Biochemist: The target is a leucine-rich repeat domain-containing protein from Flavobacteriales, and the binder is a 63-residue minibinder. Here are both sequences.
Target: MLNVPLQVFPEWITDVKTLKCLMIRGSDIDVIPESVIKLDKLKTFRIEDCPFDKVPDWFYKMHHLKYLGFRDTKIKCLNPGLFPKNLKQLHLDGTRFYETADFEDLKTALKGTKVY
Starting binder: MKSYDLFILIDYDKGSRKTVVKAFIREGDSDSEIKLYLSGKSDDTEEVFREVKRLVEEFLRKQ

The two are predicted to dock like this:
């Protein structure tokens, strides 16, 4: 039997009100559901090494986040307004966006955030 | 009301085709109250994730 990674975001987790940190690395997740906004204690959110290619339009509403990571995903275009304020760290290394001329503009727009 | 912080880390290794899971709970604001609840490696990603769900739900029910 061939073991495969998670195929779909585990949405039940968005009902876990005490969740402070969620890291999923190595998955086939390609969409993040809006229900993640319910996680109002979440400080660290990293969904990495997966086919996910678009930061959702509503993501800026996750005001409690401090650490955000999308390493080794398929992201290639970003609007800086999609990120919540007050981030301490944002990881975009291993994405197509990291290689673009717009990456420096993002670092400027997210003043106070360490962008990798 | 007690404050609980839950941490869940799931990492699938393509080389071994195994899923590593770490889930732990920190009670209150004290660093000395960190509990490691589940740490293991599985060759059945869906099964280990169902086990994480069960353990998390069991913990929350006791609160």
């Amino acid at each position: 039997m061939l073991n495969v990674p998670l195929q779909v975001f585990p949405e039940w987790i968005t009902d876990v009100k005490t969740l402070k940190c969620l890291m999923i690395r190595g998955s086939d997740i390609d969409v993040i559901p809006e229900s993640v906004i319910k996680l109002d204690k979440l400080k660290t959110f990293r969904i990495e090494d997966c086919p996910f290619d678009k930061v959702p339009d509503w993501f800026y509403k996750m005001h409690h986040l401090k650490y955000l990571g999308f390493r080794d995903t398929k992201i290639k275009c970003l609007n800086p307004g999609l990120f919540p304020k007050n981030l301490k760290q944002l990881h975009l290394d291993g994405t197509r966006f990291y290689e673009t001329a717009d990456f420096e503009d993002l670092k400027t727009a997210l003043k106070g955030t360490k962008v990798y | 009301m007690k404050s609980y912080d839950l941490f869940i880390l799931i990492d699938y290794d393509k080389g071994s085709r195994k899923t590593v899971v770490k889930a732990f709970i920190r009670e209150g604001d004290s660093d000395s109250e960190i509990k490691l609840y589940l740490s293991g490696k599985s060759d059945d990603t869906e099964e280990v994730f169902r086990e994480v769900k069960r353990l998390v739900e069991e913990f929350l029910r006791k609160q």
How does the starting design sit?

Structural biologist: Its first strand, residues 4 to 12, lies along a target strand, Cys21 to Arg25, and the two backbones hydrogen-bond. The binder's Asp5 forms a salt bridge with the target's Lys20, Ile8 is buried against Ile13, Leu19 and Leu22, and Tyr12 reaches Asn3, Val4, Pro5 and Gly26. The first helix adds Thr45, which hydrogen-bonds to Asn3 and Val4, and Phe49 and Lys53, which both rest on Trp12. All of this, poses and rankings alike, is computed and not measured, so whether any version really binds is unknown.

Biochemist: Step 1 is Leu6Tyr, in the middle of that first strand. Leu6 sits on the target's Leu19. What does a larger, aromatic side chain do?

Structural biologist: It ranks worse, so the template stays as it is. Tyr6 covers Thr18 as well as Leu19, but the backbone hydrogen bond to Thr18 is gone. My inference is that the bulkier ring fits less easily where the strands pair.

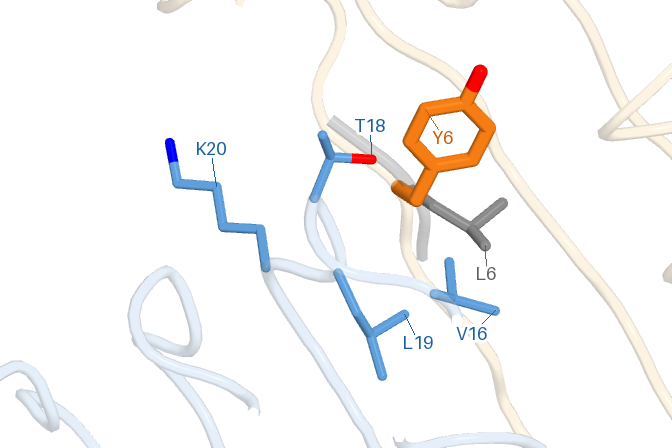
Step 1: Leu6Tyr, with the old side chain in gray, the new one in orange and the target's Val16, Thr18, Leu19 and Lys20 in blue. Here and below, any dashes link polar atoms that lie close in one sampled model; some don't hold up in repeat predictions, and the text doesn't count them.

Biochemist: Step 2 is Arg17Phe, on the second strand. Arg17 lies against the target's Leu2, and its backbone bonds to Asn3.

Structural biologist: No real difference in rank, and the template is kept. Phe17 makes the same two contacts. Probably the long carbon chain of arginine and the ring of phenylalanine both suit a greasy neighbor like Leu2.

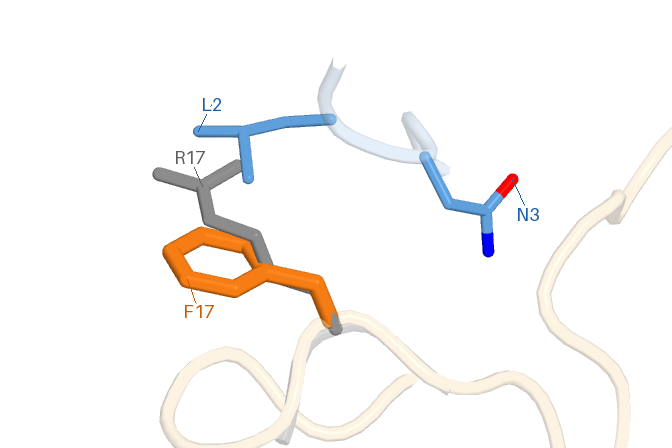
Step 2: Arg17Phe beside the target's Leu2 and Asn3.

Biochemist: Step 3 combines Asp5Lys, Leu6Gln and Lys14Gly. The first two are on strand 1; Lys14 is in a loop with no steady contact.

Structural biologist: The predicted effect is strongly negative, and the template is unchanged. The model no longer settles on a reliable pose, so there are no new contacts to read. One likely factor is charge: Lys5 would replace an acid that pairs with the target's Lys20. The three changes can't be separated, though.

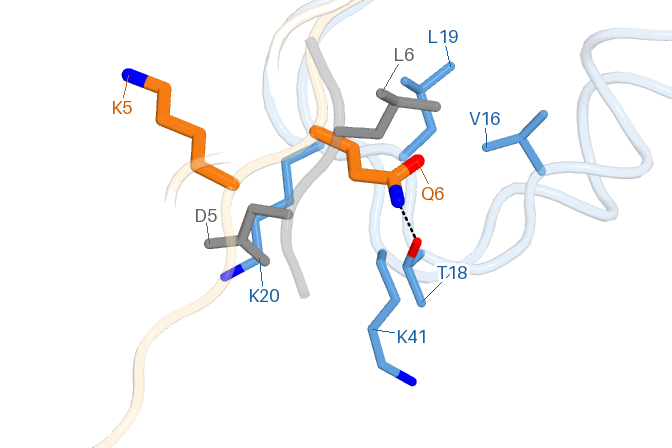
Step 3: Leu6Gln and Asp5Lys near the target's Val16, Thr18, Leu19, Lys20 and Lys41.

Biochemist: Step 4 has Tyr4Asp and Asp11Glu toward the two ends of strand 1, plus Lys53Ile on the helix. Tyr4 starts out against Thr18, Asp11 only grazes Arg25, and Lys53 lies on Trp12.

Structural biologist: This trio ranks worse and is not carried forward. Glu11 gains a salt bridge with the target's Arg25, and Ile53 still covers Trp12. Against that, Asp4 hardly meets Thr18, and Thr45 loses its hydrogen bonds to Asn3. The small, charged Asp4 may cover Thr18 less well than tyrosine, but no single change can be blamed.

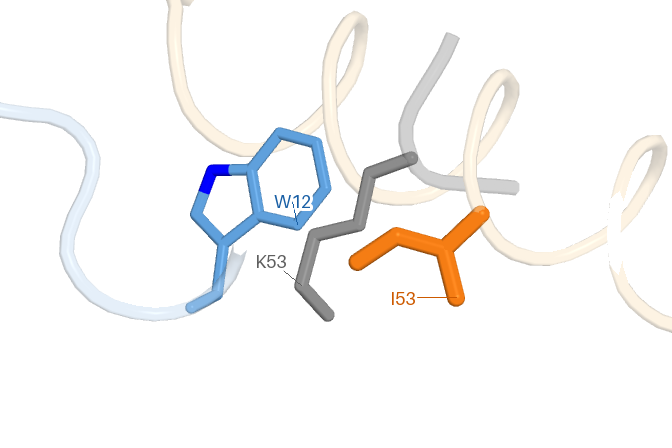
Step 4: Lys53Ile at the target's Trp12.

Biochemist: Step 5 stays on strand 1: Phe7Tyr, Ile10Ala and Tyr12Gln. Phe7 covers Lys20 and Cys21, Ile10 touches Leu6, and Tyr12 has that broad set of contacts around Asn3.

Structural biologist: Much worse in rank; the template holds. Tyr7 keeps its neighbors and adds a hydrogen bond to Lys20. Ala10 loses Leu6 and the backbone bond to Arg25, while Gln12 makes only glancing contact with Asn3, Arg25 and Gly26. Losing greasy and aromatic surface at 10 and 12 is the probable reason, though their shares are unknown.

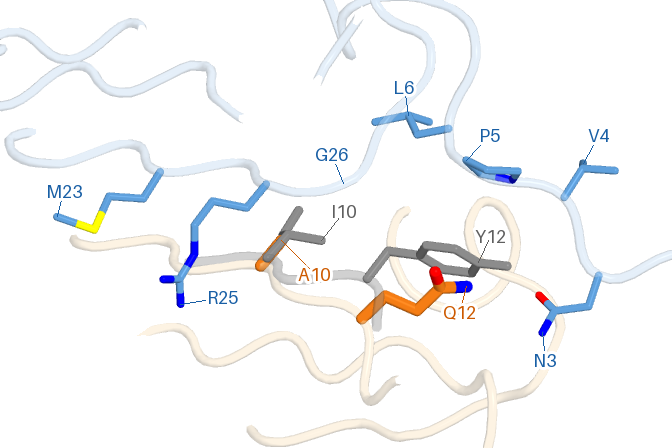
Step 5: Tyr12Gln and Ile10Ala near the target's Asn3, Val4, Pro5, Leu6, Met23, Arg25 and Gly26.

Biochemist: Step 6 is Asp5Phe, Leu9Asn and Ile10Pro, again all on strand 1. Leu9 sits on the target's Met23.

Structural biologist: The predicted effect is again strongly negative, with the template untouched. No dependable pose comes out, so the contacts can't be compared. Proline has no backbone N-H to offer, which plausibly hurts a strand held by backbone hydrogen bonds, but the other two changes may matter as well.

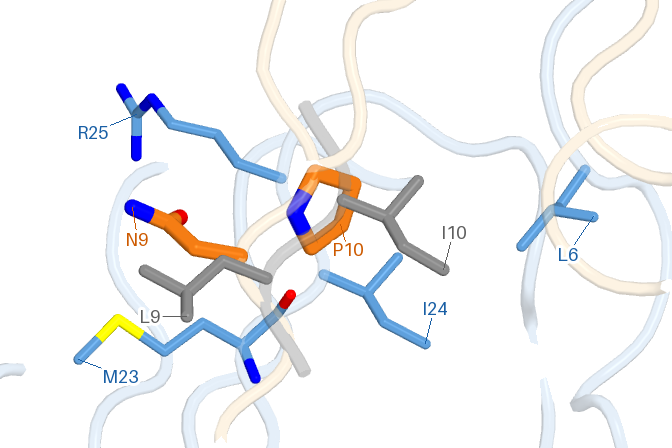
Step 6: Ile10Pro and Leu9Asn laid onto the earlier design's pose, near the target's Leu6, Met23, Ile24 and Arg25.

Biochemist: Step 7 is a small one, Ser42Ala on the third strand, where Ser42 just grazes the target's Asn3.

Structural biologist: It ranks worse, and the template remains. Ala42 grazes Asn3 just as serine did. The one recorded loss is elsewhere, the backbone hydrogen bond from Arg17 to Asn3. These contacts don't really explain the result.

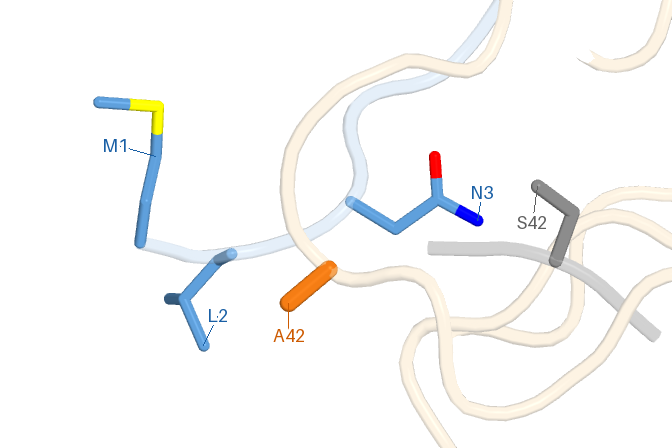
Step 7: Ser42Ala near the target's Met1, Leu2 and Asn3, with the old binder laid onto the new pose.

Biochemist: Step 8 moves to the far end of the helix: Leu60Phe. Leu60 has only light contact with Val16 and Thr18.

Structural biologist: This one ranks better and becomes the new template. Phe60 now lies firmly on Thr18. Elsewhere, Leu6 reaches Val16, and Asp11 forms a salt bridge with Arg25. A larger side chain presumably fills space that leucine left open.

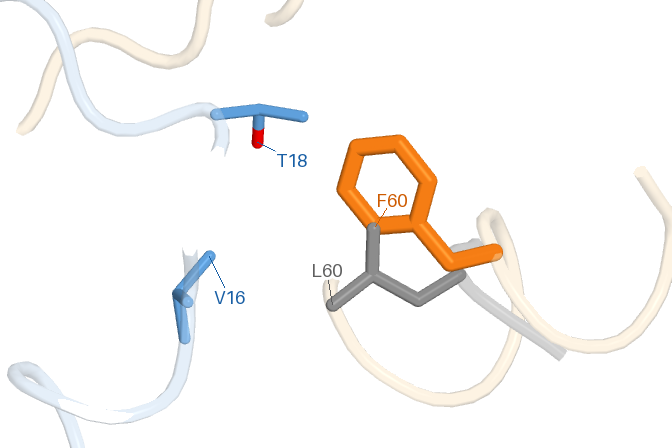
Step 8: Leu60Phe at the target's Val16 and Thr18.

Biochemist: Step 9 is Ile8Leu, at the buried center of strand 1.

Structural biologist: The rank barely moves, so the template stays. Leu8 keeps Ile13, Leu22 and the backbone bonds, giving up only Leu19. The two side chains are equally greasy and alike in size, which likely explains the tie.

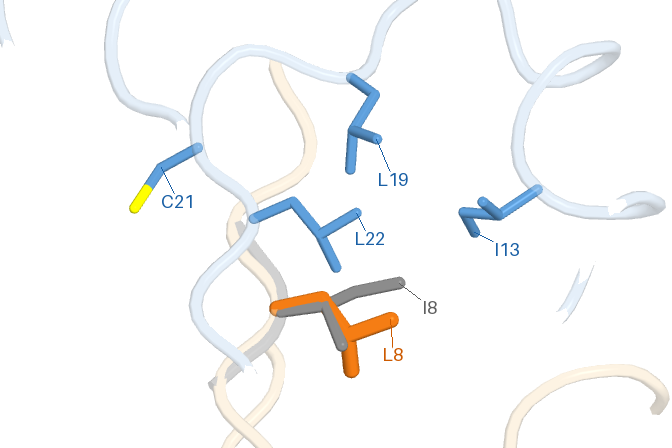
Step 9: Ile8Leu among the target's Ile13, Leu19, Cys21 and Leu22.

Biochemist: Step 10 returns to position 17 with Arg17Glu. Phenylalanine was tolerated there; what about an acid?

Structural biologist: It ranks far worse and is dropped. Glu17 keeps the backbone bond to Asn3 but no longer covers Leu2. Asp5 also loses a salt bridge with the target's Lys41. An acidic side chain is probably a poor partner for Leu2, whereas arginine and phenylalanine both cover it.

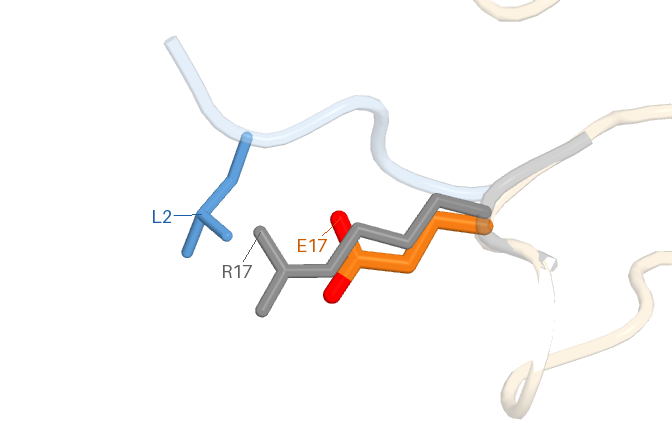
Step 10: Arg17Glu near the target's Leu2, with the old binder laid onto the new pose.

Biochemist: Step 11 is Asp11Tyr. In the current template, Asp11 pairs with the target's Arg25.

Structural biologist: The predicted effect is negative, and the template is kept. Tyr11 still lies against Arg25, but the salt bridge is gone, as are Leu9's contact with Met23 and one of Thr45's bonds to Asn3. Losing the negative charge beside an arginine is a reasonable suspect.

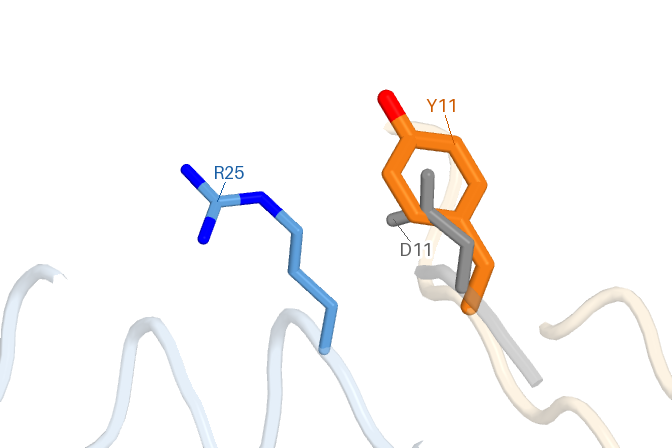
Step 11: Asp11Tyr beside the target's Arg25.

Biochemist: Step 12 brings Asp11Ser, Asp44Ile and Phe60Met together. Asp44 is a loop residue that just brushes Asn3.

Structural biologist: It falls far behind, and the template doesn't move. Ser11 barely meets Arg25, Ile44 has no steady contact, and Met60 lets go of Thr18. Thr45 also loses its bonds to Asn3. Losing both the charge at 11 and the ring at 60 may well contribute, but the trio doesn't say which counts most.

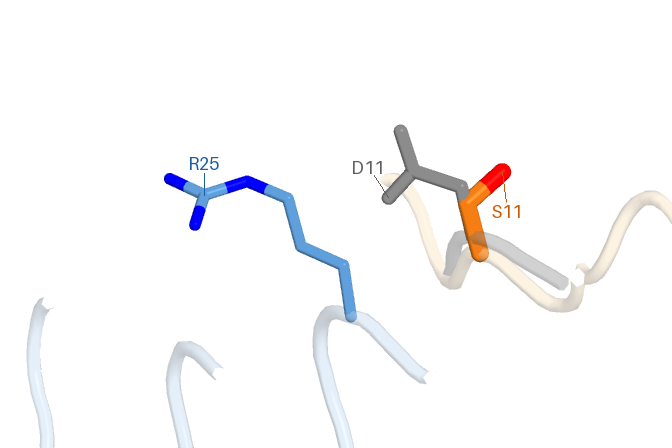
Step 12: Asp11Ser beside the target's Arg25.

Biochemist: Step 13 is Tyr12Leu on its own.

Structural biologist: It ranks worse, leaving the template in place. The whole pose shifts, and Leu12 ends up with no steady contact. Tyrosine's side chain hydrogen-bonds to the backbone of Asn3, which leucine cannot do; that probably helps hold this end of the strand.

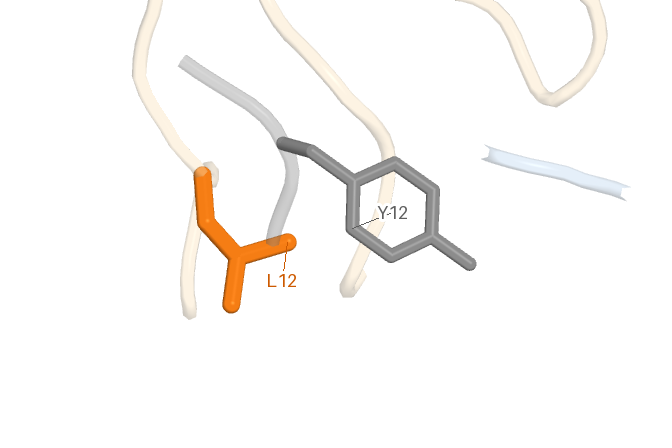
Step 13: Tyr12Leu with the old binder laid onto the new pose; no target residue is close enough to be drawn.

Biochemist: Step 14 is Phe7Leu, Asp43Leu and Thr45Gln. Asp43 is a loop residue near Asn3, and Thr45 opens the helix.

Structural biologist: A large drop in rank, so the template survives. Leu7 keeps Cys21 but loses Lys20. Gln45 gives up the bonds to Asn3 and Val4, reaching the backbone of Gln7 instead. Leu43 does gain a backbone bond to Asn3. The longer Gln45 perhaps overshoots the spot threonine fits, but the three changes remain tangled.

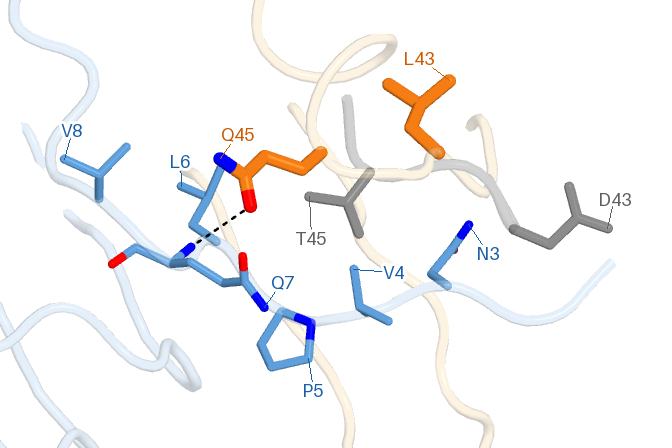
Step 14: Thr45Gln and Asp43Leu near the target's Asn3, Val4, Pro5, Leu6, Gln7 and Val8.

Biochemist: Step 15 is Asp5Gln, which removes the charge facing Lys20 and Lys41.

Structural biologist: About level with the template, which stays. Both salt bridges go, but Gln5 hydrogen-bonds to Lys20 and still lies on it. A polar side chain seemingly makes up for the missing charge.

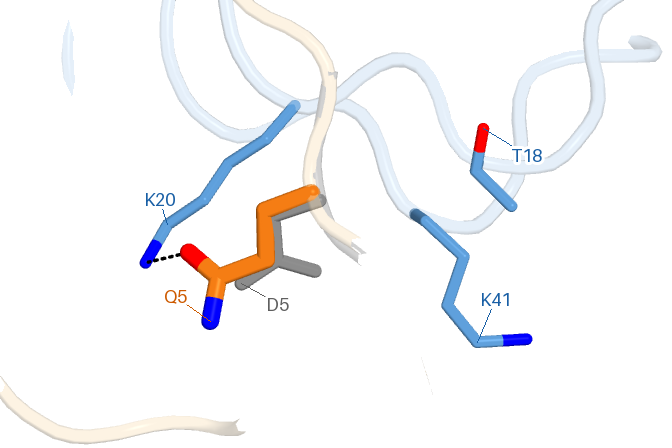
Step 15: Asp5Gln near the target's Thr18, Lys20 and Lys41.

Biochemist: Step 16 is Leu9Phe, over the target's Met23.

Structural biologist: It ranks better and is the new template. Phe9 covers Cys21 as well as Met23, as might be expected of a larger greasy side chain. That comes despite Asp11 losing its salt bridge with Arg25.

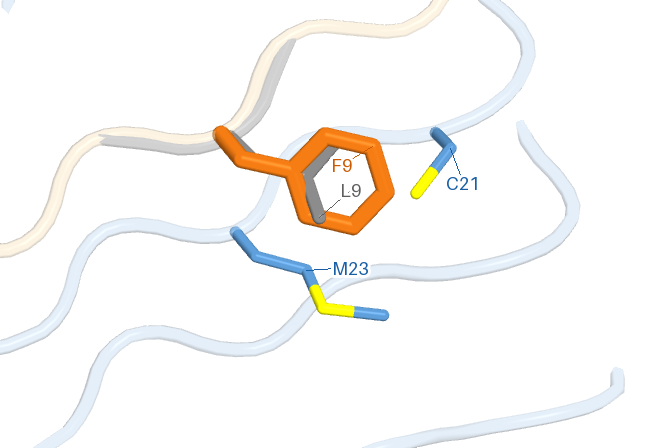
Step 16: Leu9Phe over the target's Cys21 and Met23.

Biochemist: Step 17 joins Leu6Val on the strand with Phe49Leu and Lys53Arg on the helix, where both old side chains rest on Trp12.

Structural biologist: The predicted effect is positive, and all three changes enter the template. Val6 keeps every backbone bond and adds Thr18 to its contacts. Arg53 stays on Trp12, while Leu49 only skims it. Ile10 also gains Leu6 and Ile24. The compact valine may sit more easily between the strands, but the credit can't be divided.

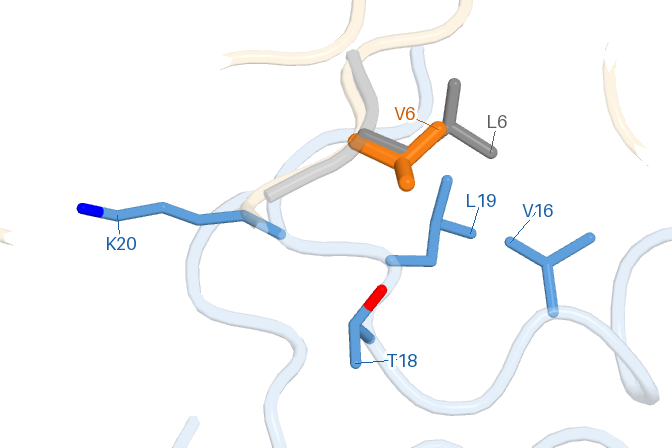
Step 17: Leu6Val near the target's Val16, Thr18, Leu19 and Lys20.

Biochemist: Step 18 is Lys14Arg. In this template, the loop's Lys14 forms a salt bridge with the target's Asp49.

Structural biologist: Roughly equal, so lysine stays. Arg14 keeps the salt bridge and adds hydrogen bonds to the backbones of Ser27 and Asp49, while Val52 loses Trp12. Both side chains carry the positive charge that Asp49 suits, which fits the tie.

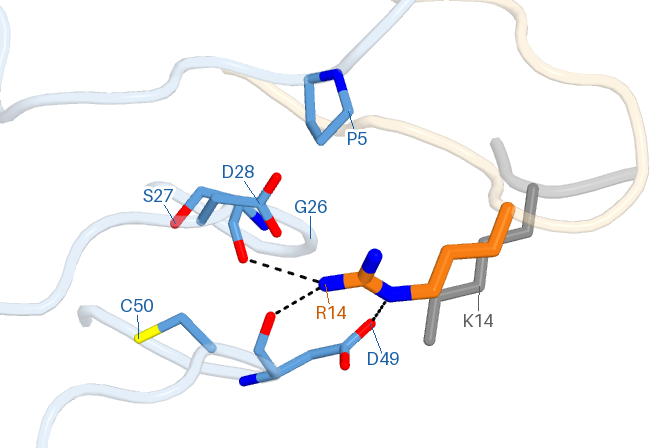
Step 18: Lys14Arg near the target's Pro5, Gly26, Ser27, Asp28, Asp49 and Cys50.

Biochemist: Step 19 is Val56Ile, on the helix over the target's Val16.

Structural biologist: Nothing changes noticeably in rank, and the template is retained. Ile56 adds Trp12 to Val16, but Val52 lets go of Trp12, so the gain and the loss may offset each other.

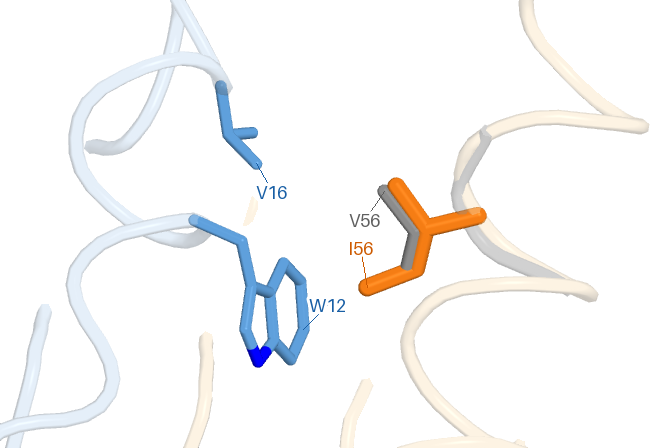
Step 19: Val56Ile near the target's Trp12 and Val16.

Biochemist: Which design is best overall, then?

Structural biologist: The template from step 17, carrying Leu6Val, Leu9Phe, Phe49Leu, Lys53Arg and Leu60Phe. It ranks far better than the start, and its predicted interface is confident.
Final binder: MKSYDVFIFIDYDKGSRKTVVKAFIREGDSDSEIKLYLSGKSDDTEEVLREVRRLVEEFFRKQ

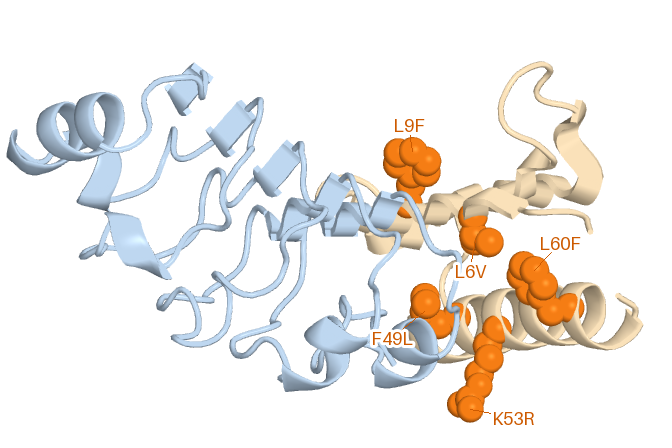
The whole final complex, with the target in pale blue, the binder in pale orange and the side chains that differ from the start as orange spheres.

Biochemist: What does this target want from a binder?

Structural biologist: The predictions favor a strand paired with Cys21 to Arg25. Position 8 wants a greasy side chain, isoleucine or leucine. Position 9 favors phenylalanine over leucine. At 6, tyrosine alone does worse, while valine appears in a winning trio. Tyrosine suits position 12, where leucine alone does worse and glutamine fails in company. Keeping Phe7 and Ile10 looks prudent, though their replacements were only tried in groups.

Around the edges, position 5 faces lysines and accepts aspartate or glutamine; lysine and phenylalanine appear only in failing trios. Position 14 accepts lysine or arginine near Asp49. Position 17 needs something that covers Leu2, so arginine or phenylalanine, not glutamate. Asp11 is better than tyrosine, yet its salt bridge isn't essential, since step 16 improves without it.

On the helix, phenylalanine beats leucine at 60, and valine or isoleucine serves at 56. Thr45 looks worth keeping for its bonds to Asn3 and Val4, and Arg53 for its cover on Trp12, though neither was tested alone. Above all, avoid changes that cost the first strand its greasy contacts or its backbone pairing.